# Side-chain swaps in a minibinder against a flavodoxin domain-containing protein

The starting design is a 64-residue, three-helix minibinder directed at a flavodoxin domain-containing protein from Eubacteriales.

Target: MEKTLVIYKSNTGFAEKYAKWLSEELNCDLLNYENRNTINWSDYEAVIYGGGIYAGSINGIDWLKSKLPELKNKKVVVYATGAMPADAPETKEAMEKNFTEAEAAQVKSFFLHSGLCYEKMAFKHKLMMKMFCKMLKTKNPQTYQILRLSFDHTSKEALKPLLAYINGNEQRG

Starting design: SLEEKIERLREAIKANEKDNDDPEKDKKAIKKLRKKAKAVLKEAKSTKSEKAEQKLMILFVIIN

Binder helix 1 lies against the target's Y54–A55 loop, and the binder's next loop forms salt bridges with target K9 and K124. Helix 2 follows a methionine-rich target helix past M131 and M135. Helix 3 brings nonpolar side chains to target M84, M128 and F132, and the binder's tail reaches target I53.

All structures and outcomes are model predictions, and experiments could show otherwise. Each variant is compared with the parent sequence, the best design up to that point. Swaps always refer to binder residues.

## 1. I30→V and K38→F

In helix 2, I30 rests against target K124 and K38 against target M131. The pair is predicted to be neutral, and the parent sequence stays. Both new side chains keep the same partners, suggesting that these sites mainly need some hydrocarbon surface, which a lysine stem can also supply.

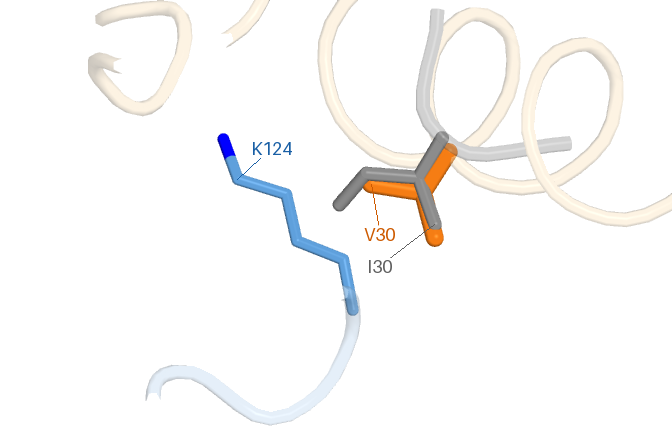
I30→V beside target K124, with the old side chain gray, the new one orange and target residues blue. These views use one predicted model apiece and draw its polar contacts as dashes; the text goes by what most predictions agree on, which may be fewer bonds.

## 2. R10→F and K18→Q

R10 in helix 1 contacts target A55, while loop residue K18 only grazes target K124. This variant is a much poorer predicted binder. F10 still meets A55, and Q18 has no lasting partner. Binder E17 gives up its links to target K9, N59 and K124 for hydrogen bonds to target Y54 and H125. That rearrangement may explain the loss, though either swap could cause it.

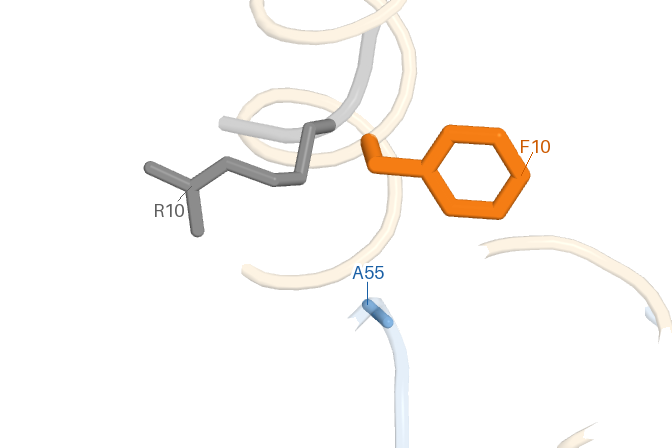
R10→F with target A55.

## 3. I13→F and M57→Y

I13 in helix 1 touches target Y54, A55 and M128 and makes a backbone hydrogen bond to Y54. M57 in helix 3 lies among target E90, F132 and T143. Together the swaps are predicted to be strongly deleterious. F13 keeps the hydrogen bond but leans onto target M128 and F132, while Y57 turns to target L136, K139 and N140. The binder moves, and its D19 loses a salt bridge to target K124. The rings may be too bulky for the original fit.

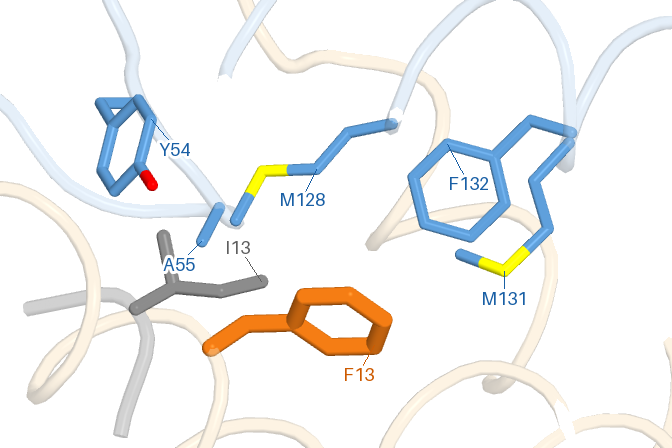
I13→F with target Y54, A55, M128, M131 and F132.

## 4. D26→E and L59→I

D26 in helix 2 has no persistent target partner, and L59 in helix 3 contacts target A55. The result is a better predicted binder and becomes the parent sequence. E26 forms a salt bridge with target K124, I59 only brushes A55, and binder I30 gains contact with target F123. Glutamate's extra methylene plausibly brings the charge within reach of the lysine, although neither swap is tested alone.

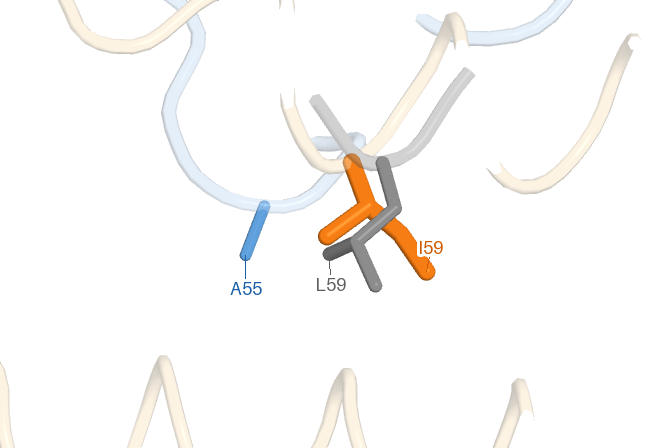
L59→I with target A55.

## 5. I13→H and A37→G

In this parent sequence, I13 touches and hydrogen-bonds to target Y54, and A37 in helix 2 sits against target M128 and M131. The combination is predicted to be deleterious. H13 leaves Y54 for M128, G37 scarcely reaches M131, and binder E17 exchanges its salt bridge with target K9 for one with target K124. Position 13 may accommodate rings poorly, while glycine removes a nonpolar contact and tends to loosen a helix.

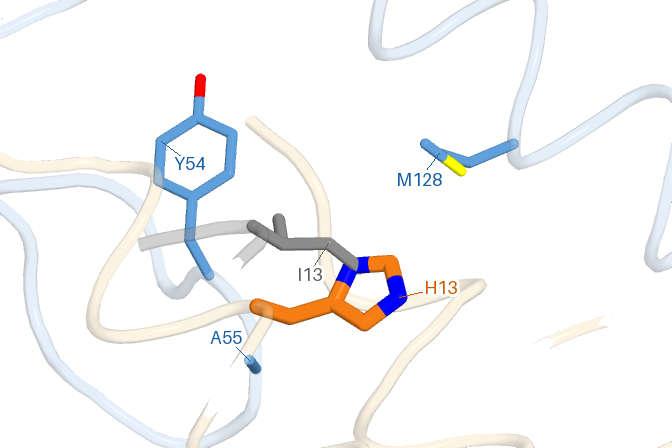
I13→H with target Y54, A55 and M128.

## 6. E26→F and N64→F

E26 pairs with target K124. The C-terminal N64 nestles by target F14, G52 and G82 and hydrogen-bonds to target N11, I53, T81, S114 and G115. Predicted binding is much poorer. The binder settles differently, with F26 against target K124, L127 and M128, and F64 against only target L116. Phenylalanine offers neither a charge nor side-chain hydrogen bonds, so both sites probably suffer.

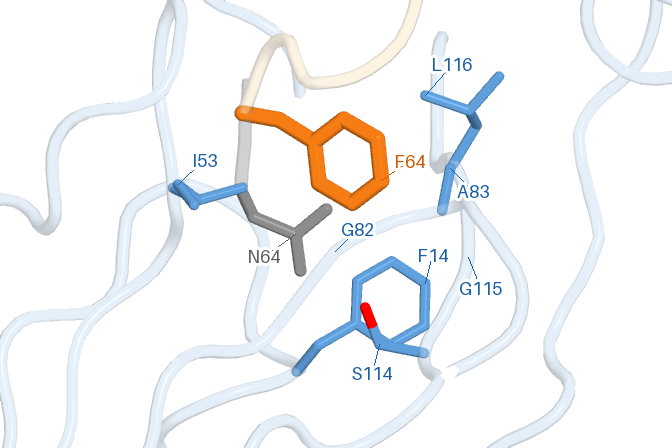
N64→F with target F14, I53, G82, A83, S114, G115 and L116.

## 7. K38→Y and L56→Y

K38 contacts target M131, and L56 in helix 3 lies just within reach of target F132 and M135. These swaps are predicted to be strongly deleterious. No reliable bound arrangement emerges, so new contacts cannot be assigned. Because variant 1 tolerates a ring at position 38, crowding at position 56 is the likelier cause.

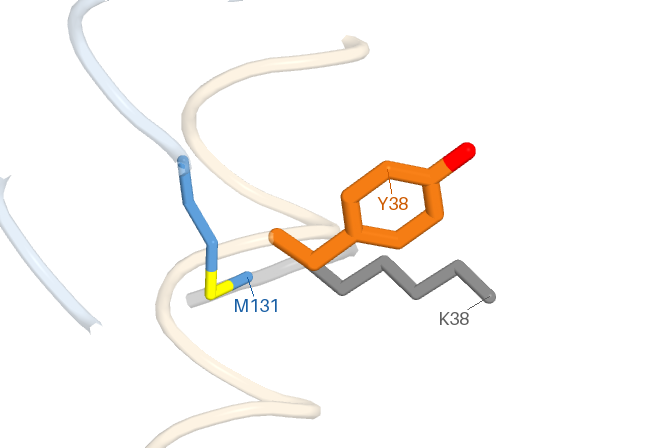
K38→Y with target M131, the variant being overlaid on the earlier design's pose.

## 8. I30→M and M57→H

I30 touches target F123 and K124, while M57 touches target E90, F132 and T143. The variant is a poorer predicted binder. M30 keeps both partners. H57 hydrogen-bonds to E90 and contacts F132 and target L136, but leaves T143, and binder V61 loses target L147. Taken with variant 3, this suggests that a flexible nonpolar chain suits position 57 better than a polar ring.

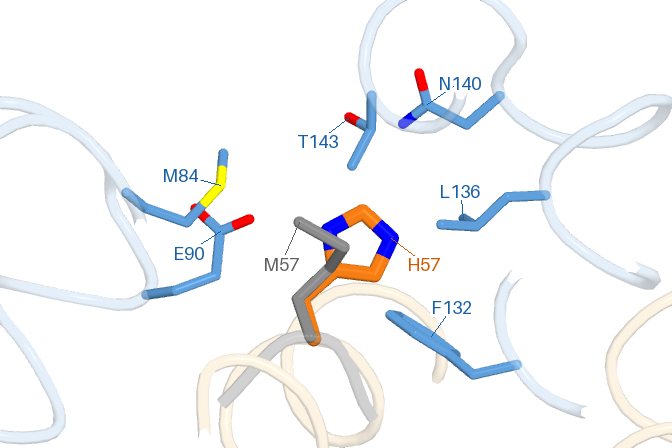
M57→H with target M84, E90, F132, L136, N140 and T143.

## 9. E17→W and F60→Y

Loop residue E17 bridges to target K9, hydrogen-bonds to target N59 and touches target Y54. F60 in helix 3 rests on target M128 and F132. A deleterious effect is predicted. W17 lies against target K9, N11 and Y54 without the polar links, and Y60 trades M128 for target M129. Losing a charge pair and adding a hydroxyl to a nonpolar patch could each contribute.

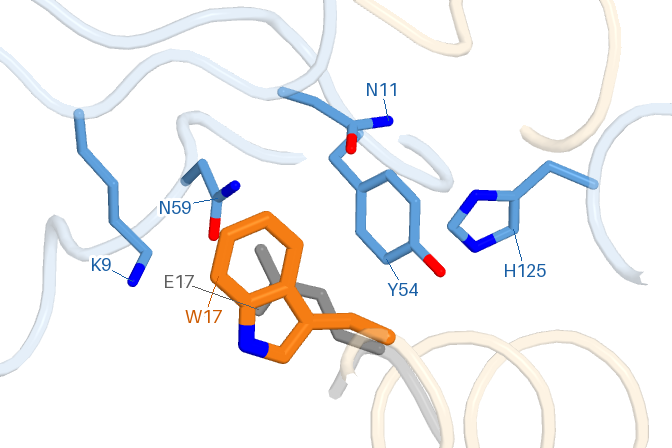
E17→W with target K9, N11, Y54, N59 and H125.

## 10. D19→V and E26→Q

Loop residue D19 and helix residue E26 both form salt bridges with target K124. Replacing them gives a poorer predicted binder. V19 makes no sustained contact, and Q26 only skims the lysine. Although binder N16 gains a hydrogen bond to K124, the result suggests that this site prefers an acidic partner. The individual worth of each acid remains unresolved.

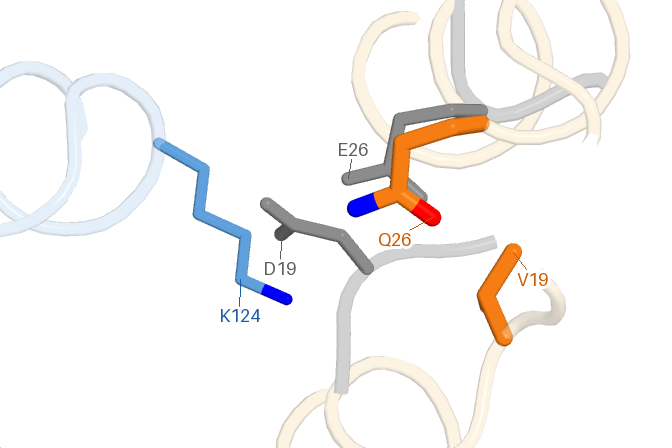
D19→V and E26→Q with target K124, the old binder being overlaid on the new pose.

## 11. E53→R and Q54→K

In helix 3, E53 touches target K139 and hydrogen-bonds to target N140, while Q54 hydrogen-bonds to target E93. The change is predicted to be neutral, so the parent sequence is retained. R53 contacts target M135 and K139, putting two positive charges close together, and K54 finds no regular partner. New contacts from binder K45 to K139 may offset the losses.

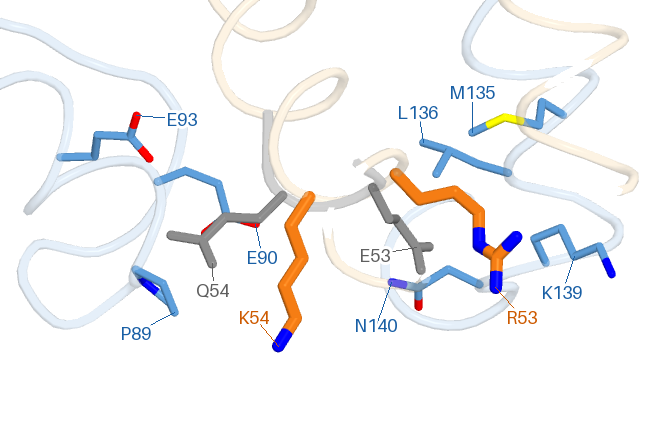
E53→R and Q54→K with target P89, E90, E93, M135, L136, K139 and N140.

## 12. Q54→E and L56→M

Q54 hydrogen-bonds to target E93, and L56 lightly contacts target F132 and M135. This pair is predicted to be deleterious. E54 touches target P89 without the hydrogen bond, M56 only grazes F132, and binder K38 loses target M131. An acid near target E90 and E93 may be repelled, though the methionine could also be responsible.

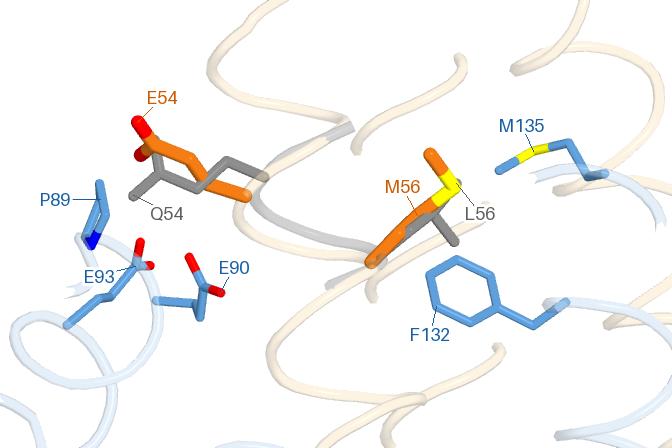
Q54→E and L56→M with target P89, E90, E93, F132 and M135.

## 13. A37→P and L56→R

A37 sits against target M128 and M131, with L56 at the edge of target F132 and M135. The variant is a far poorer predicted binder, and its placement on the target is too uncertain to describe. Proline may break helix 2, and arginine brings charge to a nonpolar region. Either could be enough.

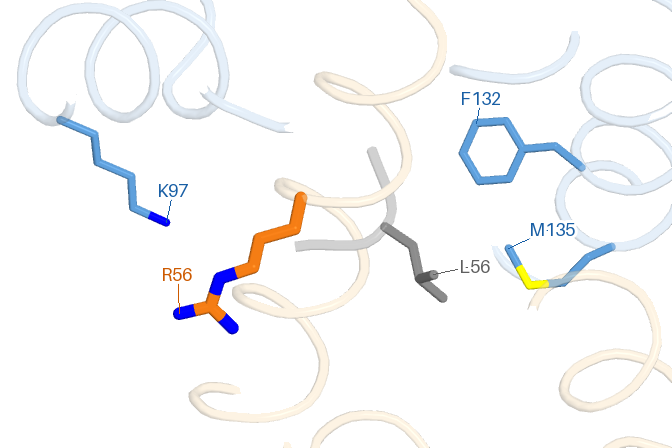
L56→R with target K97, F132 and M135.

## 14. A37→Q and F60→Q

Both original residues touch target M128, with A37 also meeting target M131 and F60 meeting target F132. The two glutamines are predicted to be strongly deleterious. Q37 keeps only M131 and Q60 only F132, while binder L41 and K45 lose target F132 and M135, respectively. Polar amides are probably a poor match for this hydrophobic surface.

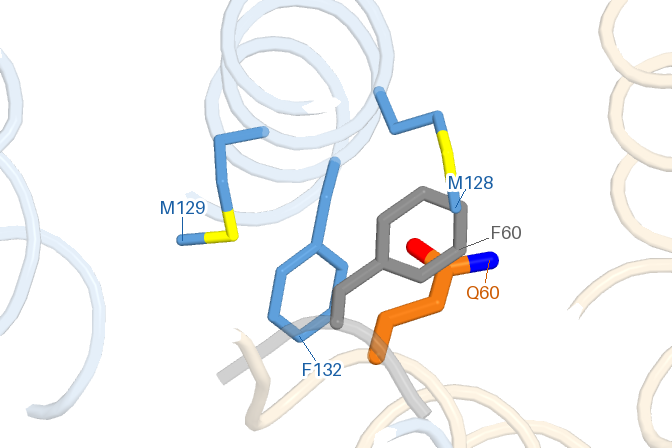
F60→Q with target M128, M129 and F132.

## 15. I58→L and I62→G

In helix 3, I58 contacts target G56, E90 and E93. I62 touches target I53 and shares a backbone hydrogen bond with target Y54. The outcome is a better predicted binder, which becomes the parent sequence. L58 adds target A94 to its partners, and binder M57 now reaches target L147. G62 only brushes target I53, Y54 and A55, and binder N64 loses target N11 and G52. Removing bulk near the tail may let helix 3 seat more closely, or leucine may simply fit better. The two effects cannot be separated.

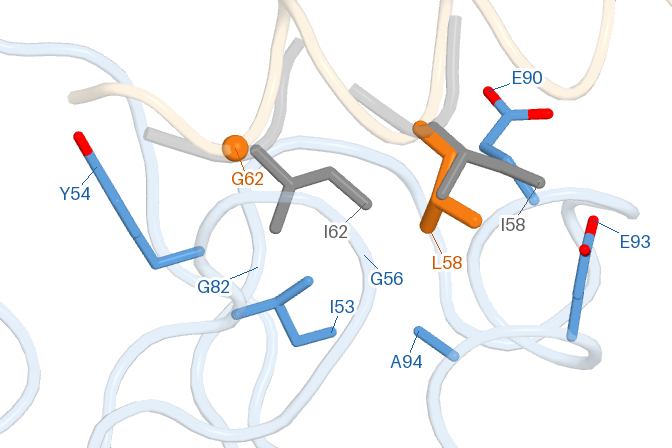
I58→L and I62→G with target I53, Y54, G56, G82, E90, E93 and A94.

## 16. K14→T and Q54→N

K14 in helix 1 skims target Y54, A55 and S57. Q54 now touches target P89 and E90 and hydrogen-bonds to target E93. The swaps are predicted to be deleterious, and the parent sequence stands. T14 remains peripheral, and the shorter N54 bonds to E90 instead of E93. Binder I13, N16 and E17 lose polar links to target Y54, K124 and K9, respectively. Since variant 11 tolerates losing the E93 bond, these losses around helix 1 may matter more.

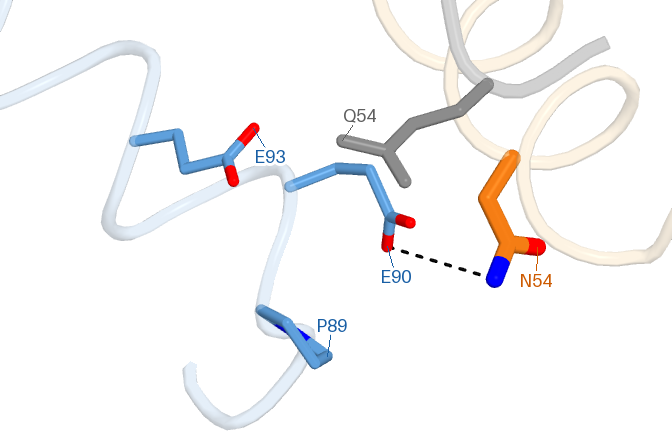
Q54→N with target P89, E90 and E93.

## The resulting design

The best design is variant 15, carrying D26→E, I58→L, L59→I and I62→G. It is a far better predicted binder than the starting design, and its interface is modelled with confidence.

Final sequence: SLEEKIERLREAIKANEKDNDDPEKEKKAIKKLRKKAKAVLKEAKSTKSEKAEQKLMLIFVGIN

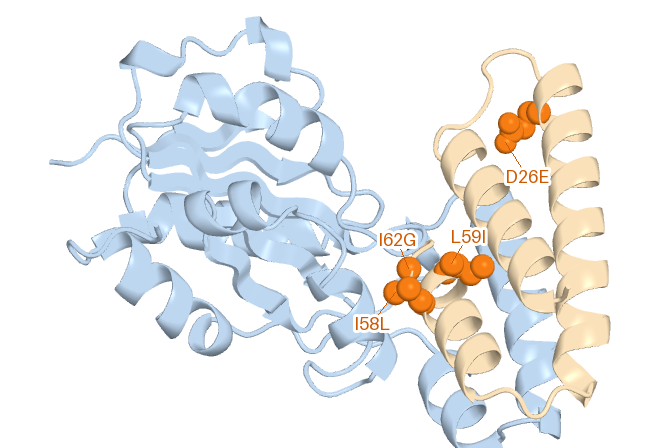
The whole final complex, with the target pale blue, the binder pale orange and side chains that differ from the start as orange spheres.

## What this target wants from a binder

Because every variant pairs two swaps, preferences at single positions are inferences. The predictions favor a nonpolar center over target M84, M128, M131, F132 and L147. On the binder, this means a small A37, a flexible M57 and an aromatic F60 without a hydroxyl, supported by L41, L56 and V61. An aliphatic I13 suits target Y54, and L58 with G62 suits the end of helix 3.

Around that center, the predictions favor binder acids facing target lysines: E17 for K9, and D19 and E26 for K124. The binder's tail appears to suit a small polar residue, although the final N64 hydrogen-bonds only to target T12. Binder positions 30, 38 and 53 allow some variation.

The predictions disfavor rings at binder positions 13 and 57, polar groups at 37 and 60, and glycine or proline at 37. Bulky or charged replacements at 56, an acid at 54 and swaps that pull binder E17 away from target K9 also accompany poorer predicted binding.